Scientist: What surface of the target does this binder cover?

Colleague: A largely hydrophobic patch formed by helices, loops and a short strand, with charged side chains along its rim. The target is a TnsA endonuclease N-terminal domain-containing protein from Paraburkholderia. All structures and binding effects here are computed, not measured.

Scientist: The target sequence is: MLSDLKYHYLVALEFSEQVVDIREQFPLLPLAPVQDIALLRGIRYPLYAGTTVPIVMTTDFVVTVKADEGSVREYARTVKYADGLAPGNRLSRTLEKFELEKAFWAQRNVDWKLVTETSMSVVMASNLIGLRGCAEIVQELPETDKKA

The starting minibinder, 76 residues long, is: QITIMSLIMILMLLPVSPSLVKVYRLIEAKGKDSLSLEEFKEILSQAMSKEELEEISEELVELYEQFEEEEEEEEQ

Here is the predicted structure of the unmutated complex.
């Protein structure tokens, strides 16, 4: 089920002229490299409850964008409400899972970032250009027709 | 100073991949609800090399200032 935040982010991506492809719920395969990362870092790899069967983790979005000089670039993005990052007993486990995601993508030279309702503008700008111009460009992404 | 939640969001935005769990444990050990930029840099220096920290230094400052400004706006 697509959360409101995931839907909002998806809509923003679809209105961006530089986005040429969006893949949702991308599986982190092959499994062994992710399990190796978990072992190396002392993280328990996620299992189906009460079993030894590993869960195939997913990344919410893999986005392909136009880069400079006609090339393309891929980004990986996971979406979570900021409240899901509140300090507490569950946060440590959440960060463990994000660490596995980030490391999976880092091995593939793909930039992974977390998107929240408070960081969406920063992440959108990071997809397109450096942070210094972020607010101006991100404000225009949903309204790219204005520049036509 | 900015809240722990904002610090975690910054960690997720950094291009170099420090151990998120290690950094969070160091943040928790401070026992504070918020940290200054200097405190946050000190923690990061324990989780990543000097070279890695230098690589992200400009982005780290920019992100910290952005989140600090956003938190100040929310208080009003």
């Amino acid at each position: 089920m697509l959360s409101d935040l995931k839907y909002h982010y998806l809509v923003a991506l679809e209105f961006s002229e530089q986005v040429v492809d969006i893949r949702e719920q991308f599986p982190l395969l092959p499994l062994a490299p992710v399990q190796d990362i978990a072992l190396l870092r002392g993280i328990r790899y996620p299992l189906y409850a009460g079993t030894t069967v590993p869960i195939v983790m997913t990344t919410d979005f893999v986005v392909t964008v136009k880069a400079d000089e006609g090339s393309v670039r891929e980004y990986a993005r996971t979406v979570k409400y900021a409240d899901g990052l509140a300090p507490g007993n569950r946060l440590s486990r959440t960060l463990e899972k994000f660490e596995l995601e980030k490391a999976f993508w880092a091995q593939r030279n793909v930039d992974w970032k977390l998107v929240t309702e408070t960081s969406m503008s920063v992440v959108m700008a990071s997809n397109l250009i450096g942070l210094r111009g972020c607010a101006e460009i991100v404000q225009e992404l949903p309204e790219t027709d204005k520049k036509a | 100073q900015i809240t722990i939640m904002s610090l975690i969001m910054i960690l997720m935005l950094l291009p170099v991949s420090p151990s998120l769990v290690k950094v969070y444990r160091l943040i928790e050990a401070k026992g504070k609800d918020s940290l200054s930029l200097e405190e946050f840099k000190e923690i990061l220096s324990q989780a990543m090399s000097k070279e890695e920290l230098e690589e992200i230094s400009e982005e780290l400052v920019e992100l910290y200032e952005q989140f600090e400004e956003e938190e100040e706006e929310e208080e009003q």

How do they meet?

Colleague: The binder's first helix lies against target Leu85, Pro87, Phe98 and the strand from Trp112 to Leu114. Its second helix covers Leu91 and Leu95, while the connecting region hydrogen-bonds to Glu99 and Lys102. Every residue we discuss numbered above 76 is the target's; the rest are the binder's.

Scientist: What's the predicted outcome of the first trial, Met5Pro, Leu13Arg and Leu20Ile?

Colleague: An improvement, so this becomes the working design. In the first helix, Pro5 keeps target Leu85 but leaves Ala82, and Arg13 gives up a backbone hydrogen bond to Lys113. In the second, Ile20 trades Phe98 for Leu95 and retains its backbone bond to Glu99. Met9 gains Leu114 and Met12 bonds to Lys102, but no single mutation can be credited.

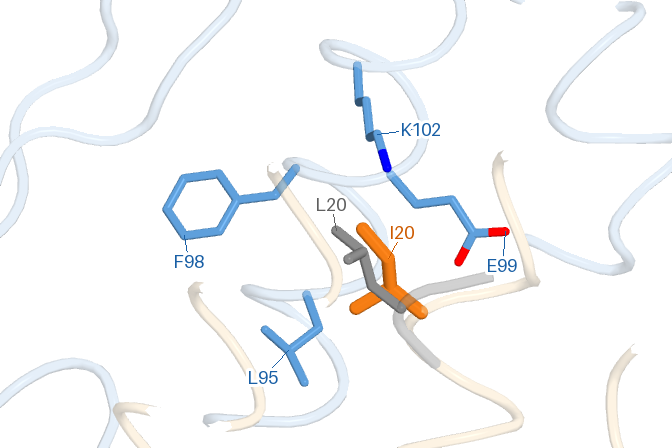
Leu20Ile beside target Leu95, Phe98 and Glu99, with the old side chain gray, the new one orange and target residues blue. Throughout, dashed lines are the polar contacts of just the one model drawn; the discussion ignores those that don't recur across predictions.

Scientist: Compare Ile4Val, Met12Arg and Tyr24Asp with the working design: which should bind more tightly?

Colleague: The working design, by far; the variant has no reliable predicted placement. Ile4 ordinarily touches target Pro87, Met12 sits among Phe98, Trp112 and Leu114, and Tyr24 covers Leu91 and Leu95. Putting charges against these greasy surfaces is plausibly costly.

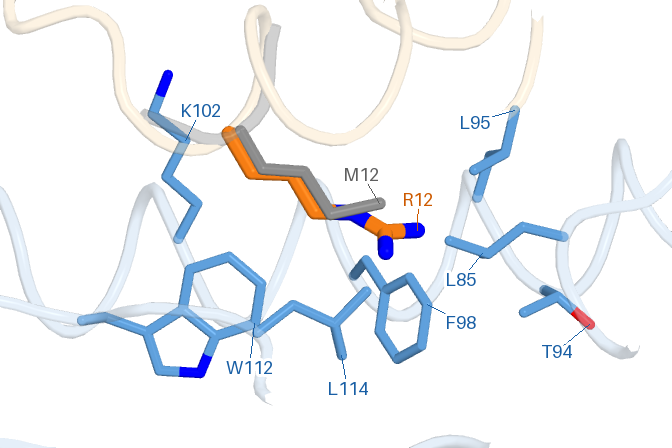
Met12Arg, overlaid on the earlier pose, near target Phe98, Trp112 and Leu114.

Scientist: Does Met9Trp improve the predicted affinity?

Colleague: No, it drops. Met9 lies against target Leu85, Leu114 and Thr116, whereas tryptophan rests only on Ser119. Its rigid double ring apparently fits poorly where the flexible methionine lies.

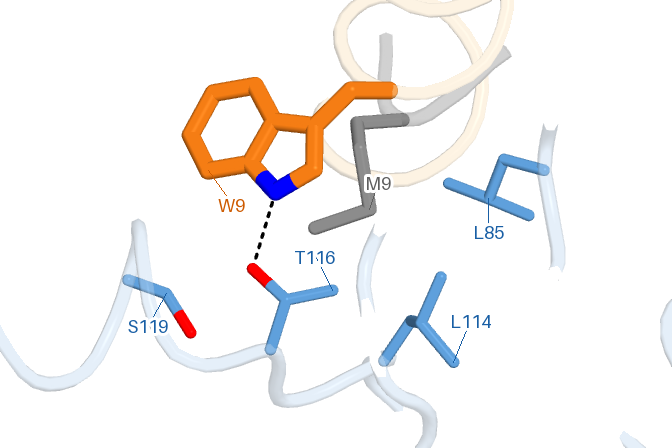
Met9Trp with target Leu85, Leu114, Thr116 and Ser119.

Scientist: Describe how Glu74His is expected to bind.

Colleague: Much as the working design does, so it isn't kept. Glu74, in the fourth helix, touches target Thr118, while histidine finds no lasting partner. That peripheral contact seems to contribute little.

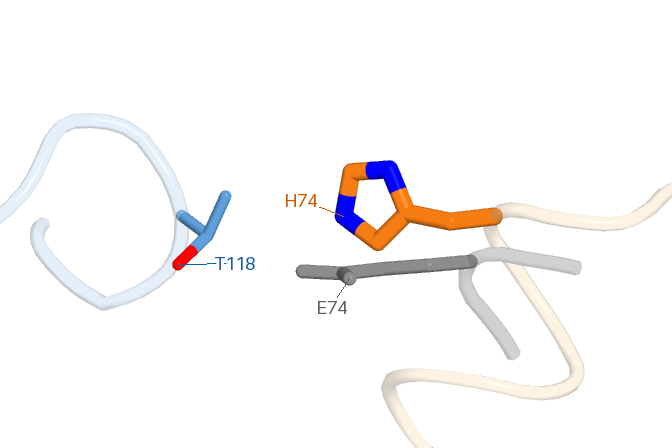
Glu74His near target Thr118.

Scientist: What outcome is predicted for Met9Ala, Leu11Phe and Ile20Thr?

Colleague: A reduction. Ala9 only grazes target Leu114, Phe11 lacks Leu11's backbone bond to Lys102, and Thr20 keeps Leu95 but lets go of Glu99. Ser19 and Val21 lose their Glu99 bonds too. Thinner packing and fewer hydrogen bonds probably outweigh new fourth-helix contacts with Ser119 and Ser121.

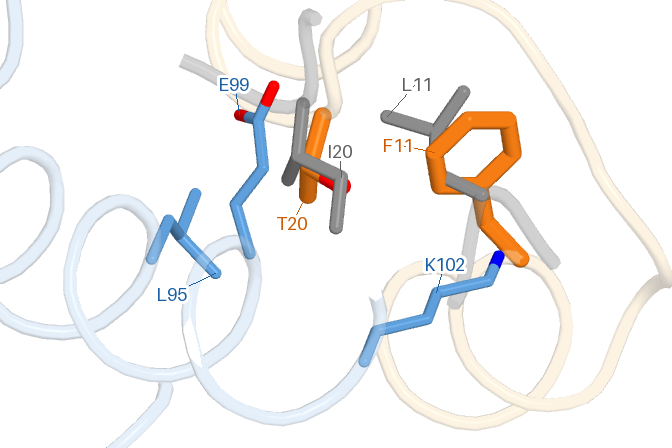
Ile20Thr and Leu11Phe with target Leu95, Glu99 and Lys102.

Scientist: Which is modelled as tighter, the working design or the variant with Ile8Met, Ile20Ser and Val21Leu?

Colleague: The working design. Met8 keeps target Leu95 but loses Leu91, little Ser20 scarcely reaches Leu95, and Leu21 moves toward Ser92. Positions 20 and 21 both lose their backbone bonds to Glu99. Exposed NH groups at a helix's start suit a carboxylate, so disturbing that pairing may matter.

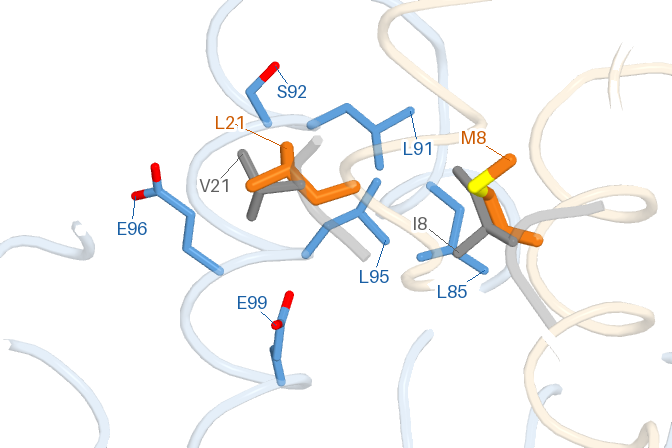
Val21Leu and Ile8Met near target Leu91, Ser92, Leu95 and Glu99.

Scientist: Do Ile8Tyr and Tyr24Phe raise the computed affinity?

Colleague: No, it falls sharply, and no convincing complex emerges. Ile8 and Tyr24 both press on target Leu91 and Leu95. A tyrosine at 8 could crowd that shared space, although the missing hydroxyl at 24 can't be ruled out.

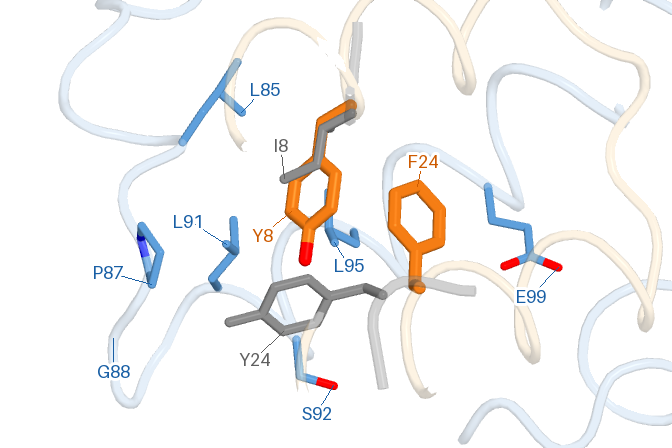
Ile8Tyr and Tyr24Phe, overlaid on the earlier pose, near target Leu91 and Leu95.

Scientist: How does Met12Gly bind in the model?

Colleague: More tightly, and it becomes the working design. Methionine's packing on target Phe98, Trp112 and Leu114 disappears, as does its bond to Lys102, but Gly12 makes a backbone-to-backbone hydrogen bond with Leu114. Ile8 also picks up Leu85. Removing the side chain likely lets the first helix approach the target's strand more closely.

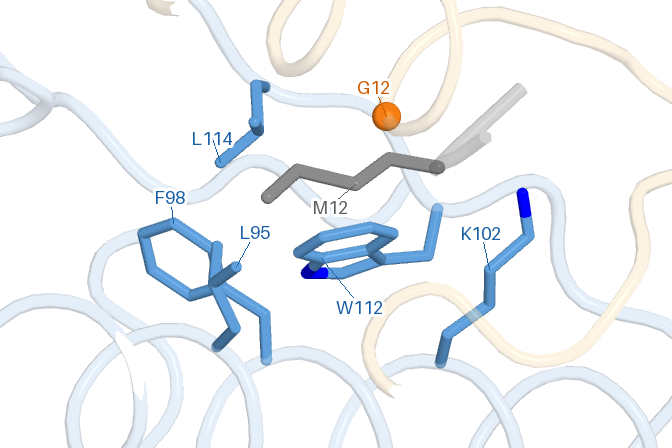
Met12Gly with target Phe98, Trp112 and Leu114.

Scientist: What's the predicted effect of Met9Gln with Glu58Pro?

Colleague: A large reduction, with no dependable binding position. Glutamine puts a polar group where Met9 meets target Leu85, Leu114 and Thr116. Glu58 has no steady target contact, but proline lacks a backbone NH and could disrupt the fourth helix. This trial can't separate the two.

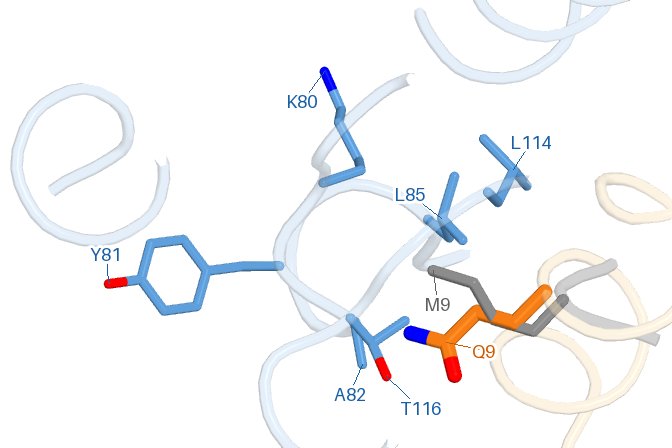
Met9Gln, overlaid on the earlier pose, near target Leu85, Leu114 and Thr116.

Scientist: Take Met9Gln, Val16Ala and Glu58Pro together. Which should bind better, that or the working design?

Colleague: The working design, by a wide margin. The variant's placement is again uncertain. Val16, in the connecting loop, has no persistent target contact, and trimming it doesn't rescue the other two mutations.

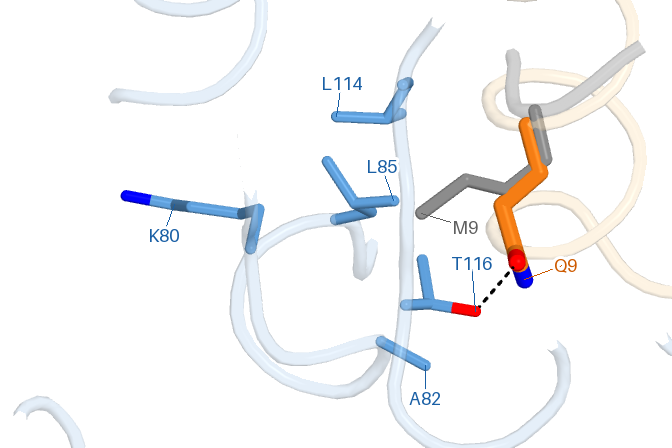
Met9Gln near target Ala82, Leu85, Leu114 and Thr116.

Scientist: Is affinity predicted to improve with Ile4Val and Leu14Val?

Colleague: No, it drops steeply, leaving no trustworthy pose. Valine shortens the side chain touching target Pro87, and its branching near the backbone might reshape the loop where Leu14 bonds to Lys102. Both explanations are tentative.

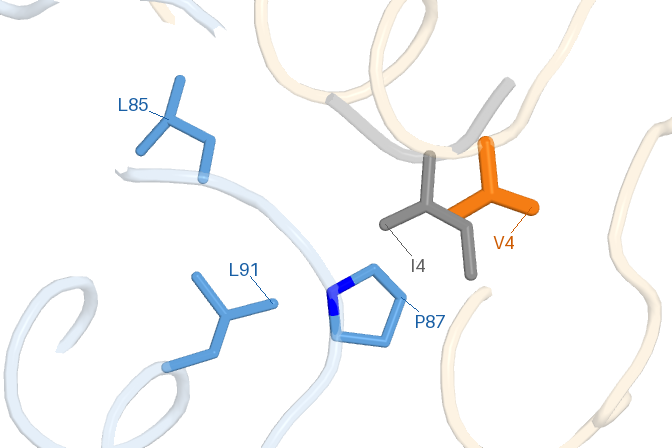
Ile4Val, overlaid on the earlier pose, near target Leu85, Pro87 and Leu91.

Scientist: Describe the expected binding with Val16Ala, Leu26Val and Glu70Ala.

Colleague: Far weaker, and the binder can't be placed with confidence. Glu70, in the fourth helix, touches and hydrogen-bonds to target Thr118, and alanine can't supply that side-chain bond. Val16 and second-helix Leu26 have no regular target partners, so any effect from them may act through the binder's fold.

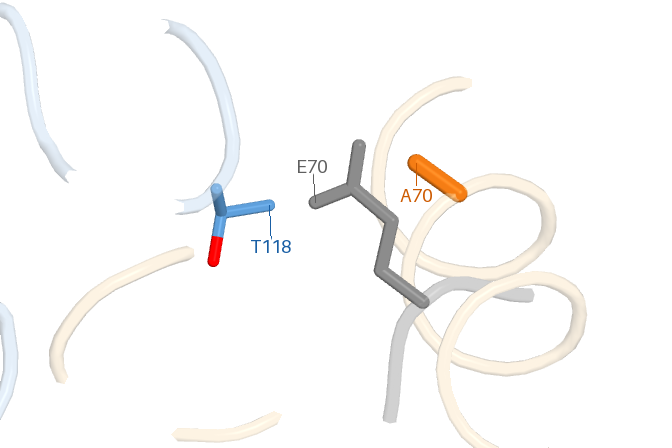
Glu70Ala near target Thr118.

Scientist: What outcome does the model give for Met9Tyr?

Colleague: No meaningful shift, so Met9 stays. Tyrosine loses target Leu85 but keeps Leu114 and Thr116, and adds packing and a hydrogen bond at Ser119. Those changes may roughly cancel. Unlike the earlier tryptophan, this ring holds on to part of the patch, though it also has Gly12 nearby.

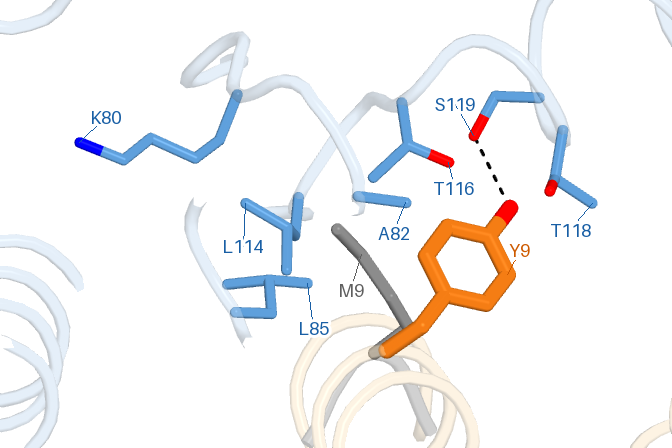
Met9Tyr with target Leu85, Leu114, Thr116 and Ser119.

Scientist: Which is predicted to bind more tightly, Val21Ile or the working design?

Colleague: Neither; they look equivalent, and Val21 stays. Isoleucine keeps target Leu95 and adds Ser92, while losing Glu96 and Glu99, including the backbone bond. That one bond seems dispensable when similar hydrophobic packing remains.

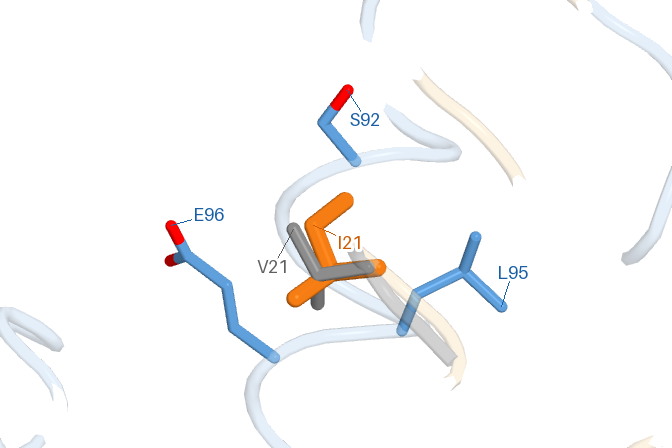
Val21Ile near target Ser92, Leu95 and Glu96, with the earlier binder overlaid on the new pose.

Scientist: Do Met9Leu, Arg13Ile and Glu70Lys improve the modelled affinity?

Colleague: No, it falls a long way. Leu9 keeps target Leu85 and Thr116 but loses Leu114. Ile13 exchanges arginine's hydrogen bond to the Leu114 backbone for one to Lys113, and touches Val122. Lys70 still meets Thr118, without a hydrogen bond. These modest changes don't readily explain so large a drop.

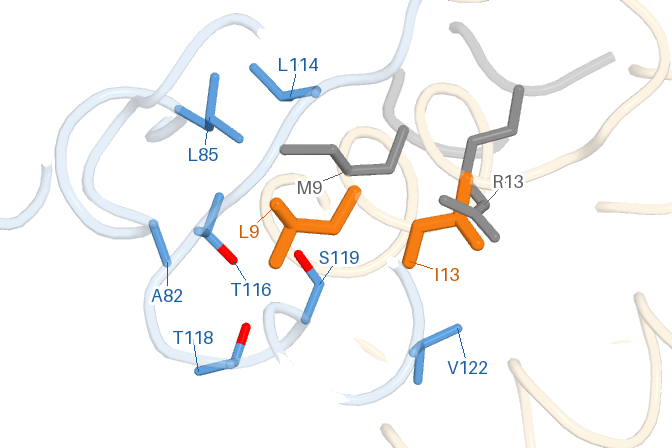
Met9Leu and Arg13Ile near target Leu85, Leu114, Thr116 and Val122.

Scientist: How should Tyr24Val bind, compared with the working design?

Colleague: More weakly. Tyrosine spans target Leu91 and Leu95, but valine reaches only Leu95. Ile20 and Val21 also lose contacts with Glu99, suggesting that the large ring helps seat the whole second helix.

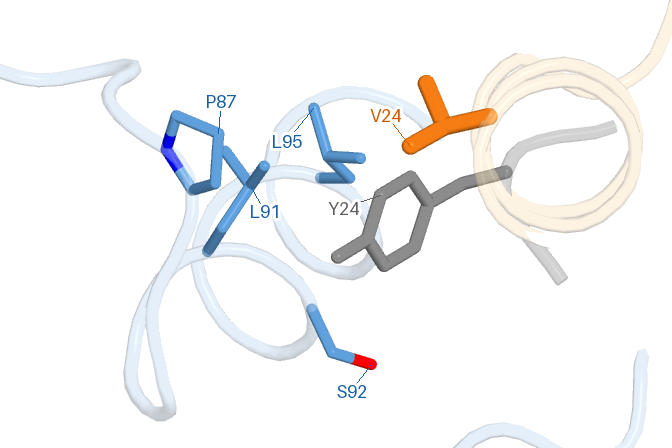
Tyr24Val with target Leu91, Ser92 and Leu95.

Scientist: What's the predicted outcome of Arg13Leu with Glu70Tyr?

Colleague: A large improvement, making this the working design. Leu13, the original residue, loses arginine's bond to target Leu114 and only brushes the strand. Tyr70 gives up the hydrogen bond to Thr118 but packs against both Thr118 and Val122. Elsewhere, Ile20 gains Trp112 and Met9 trades Leu114 for Thr118. An aromatic ring plausibly suits those methyl-bearing side chains, but neither mutation is isolated.

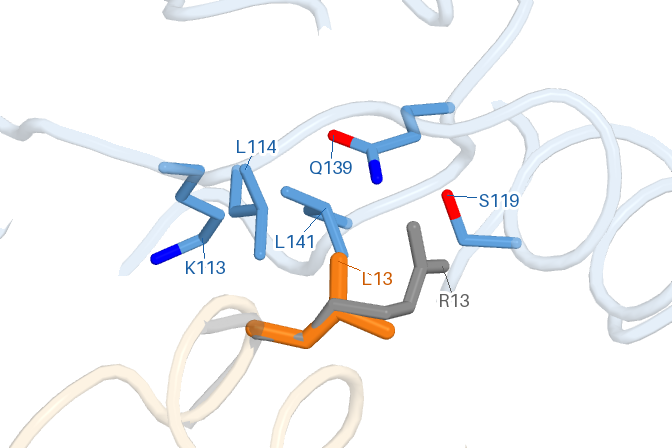
Arg13Leu near target Lys113, Leu114 and Ser119, with the earlier binder overlaid on the new pose.

Scientist: Compare Met9Gln and Pro18Val with the working design: which is expected to be tighter?

Colleague: Neither, so they aren't adopted. Gln9 loses target Ala82 and Thr118 but keeps Leu85 and Thr116, hydrogen-bonding to the latter. In the loop, Val18 loses proline's faint touch on Lys102, and Val16 replaces Ser17 in bonding to that lysine. Glutamine is tolerated here, which casts suspicion on Glu58Pro in the earlier pairing, although the surrounding design differs.

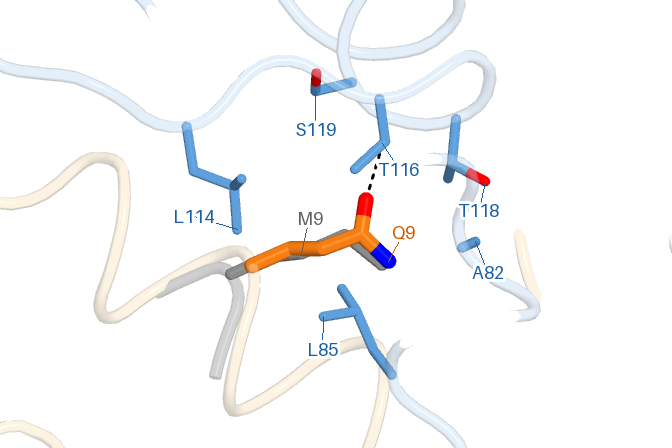
Met9Gln with target Ala82, Leu85, Thr116 and Thr118.

Scientist: Which design comes out best overall?

Colleague: The one carrying Met5Pro, Met12Gly, Leu20Ile and Glu70Tyr, with position 13 back at leucine. It is predicted to bind far better than the start, with a confidently modelled interface.

Its sequence is: QITIPSLIMILGLLPVSPSIVKVYRLIEAKGKDSLSLEEFKEILSQAMSKEELEEISEELVELYEQFEEYEEEEEQ

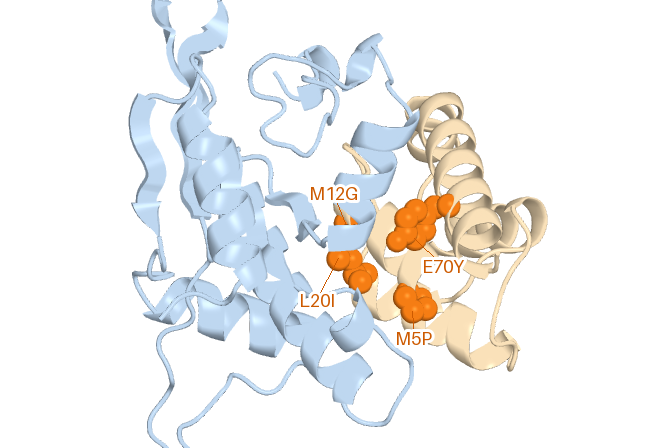
The final complex, with the target pale blue, the binder pale orange and side chains that differ from the start as orange spheres.

Scientist: So what does this target want from a binder?

Colleague: The predictions favor hydrophobic cover over target Leu85, Pro87, Leu91 and Leu95, supplied by binder Ile4, Pro5, Ile8, Ile20, Val21 and a large ring at 24. They favor glycine at 12, whose backbone bonds to Leu114. Position 9 does well with a side chain that reaches Thr116: methionine, tyrosine or, in one setting, glutamine.

At the rim, the best model has binder Ser17 bonding to target Lys102, and Ser19 and the backbone at 20 and 21 bonding to Glu99. Its fourth helix adds Gln66 and the aromatic Phe67 and Tyr70 around target Thr118 and Val122.

The predictions argue most directly against tryptophan at 9 and valine at 24. Charges at 12 and 24, small polar residues at 20, tyrosine at 8, valine at 4 and proline at 58 also look worth avoiding, though that evidence comes only from combined mutations.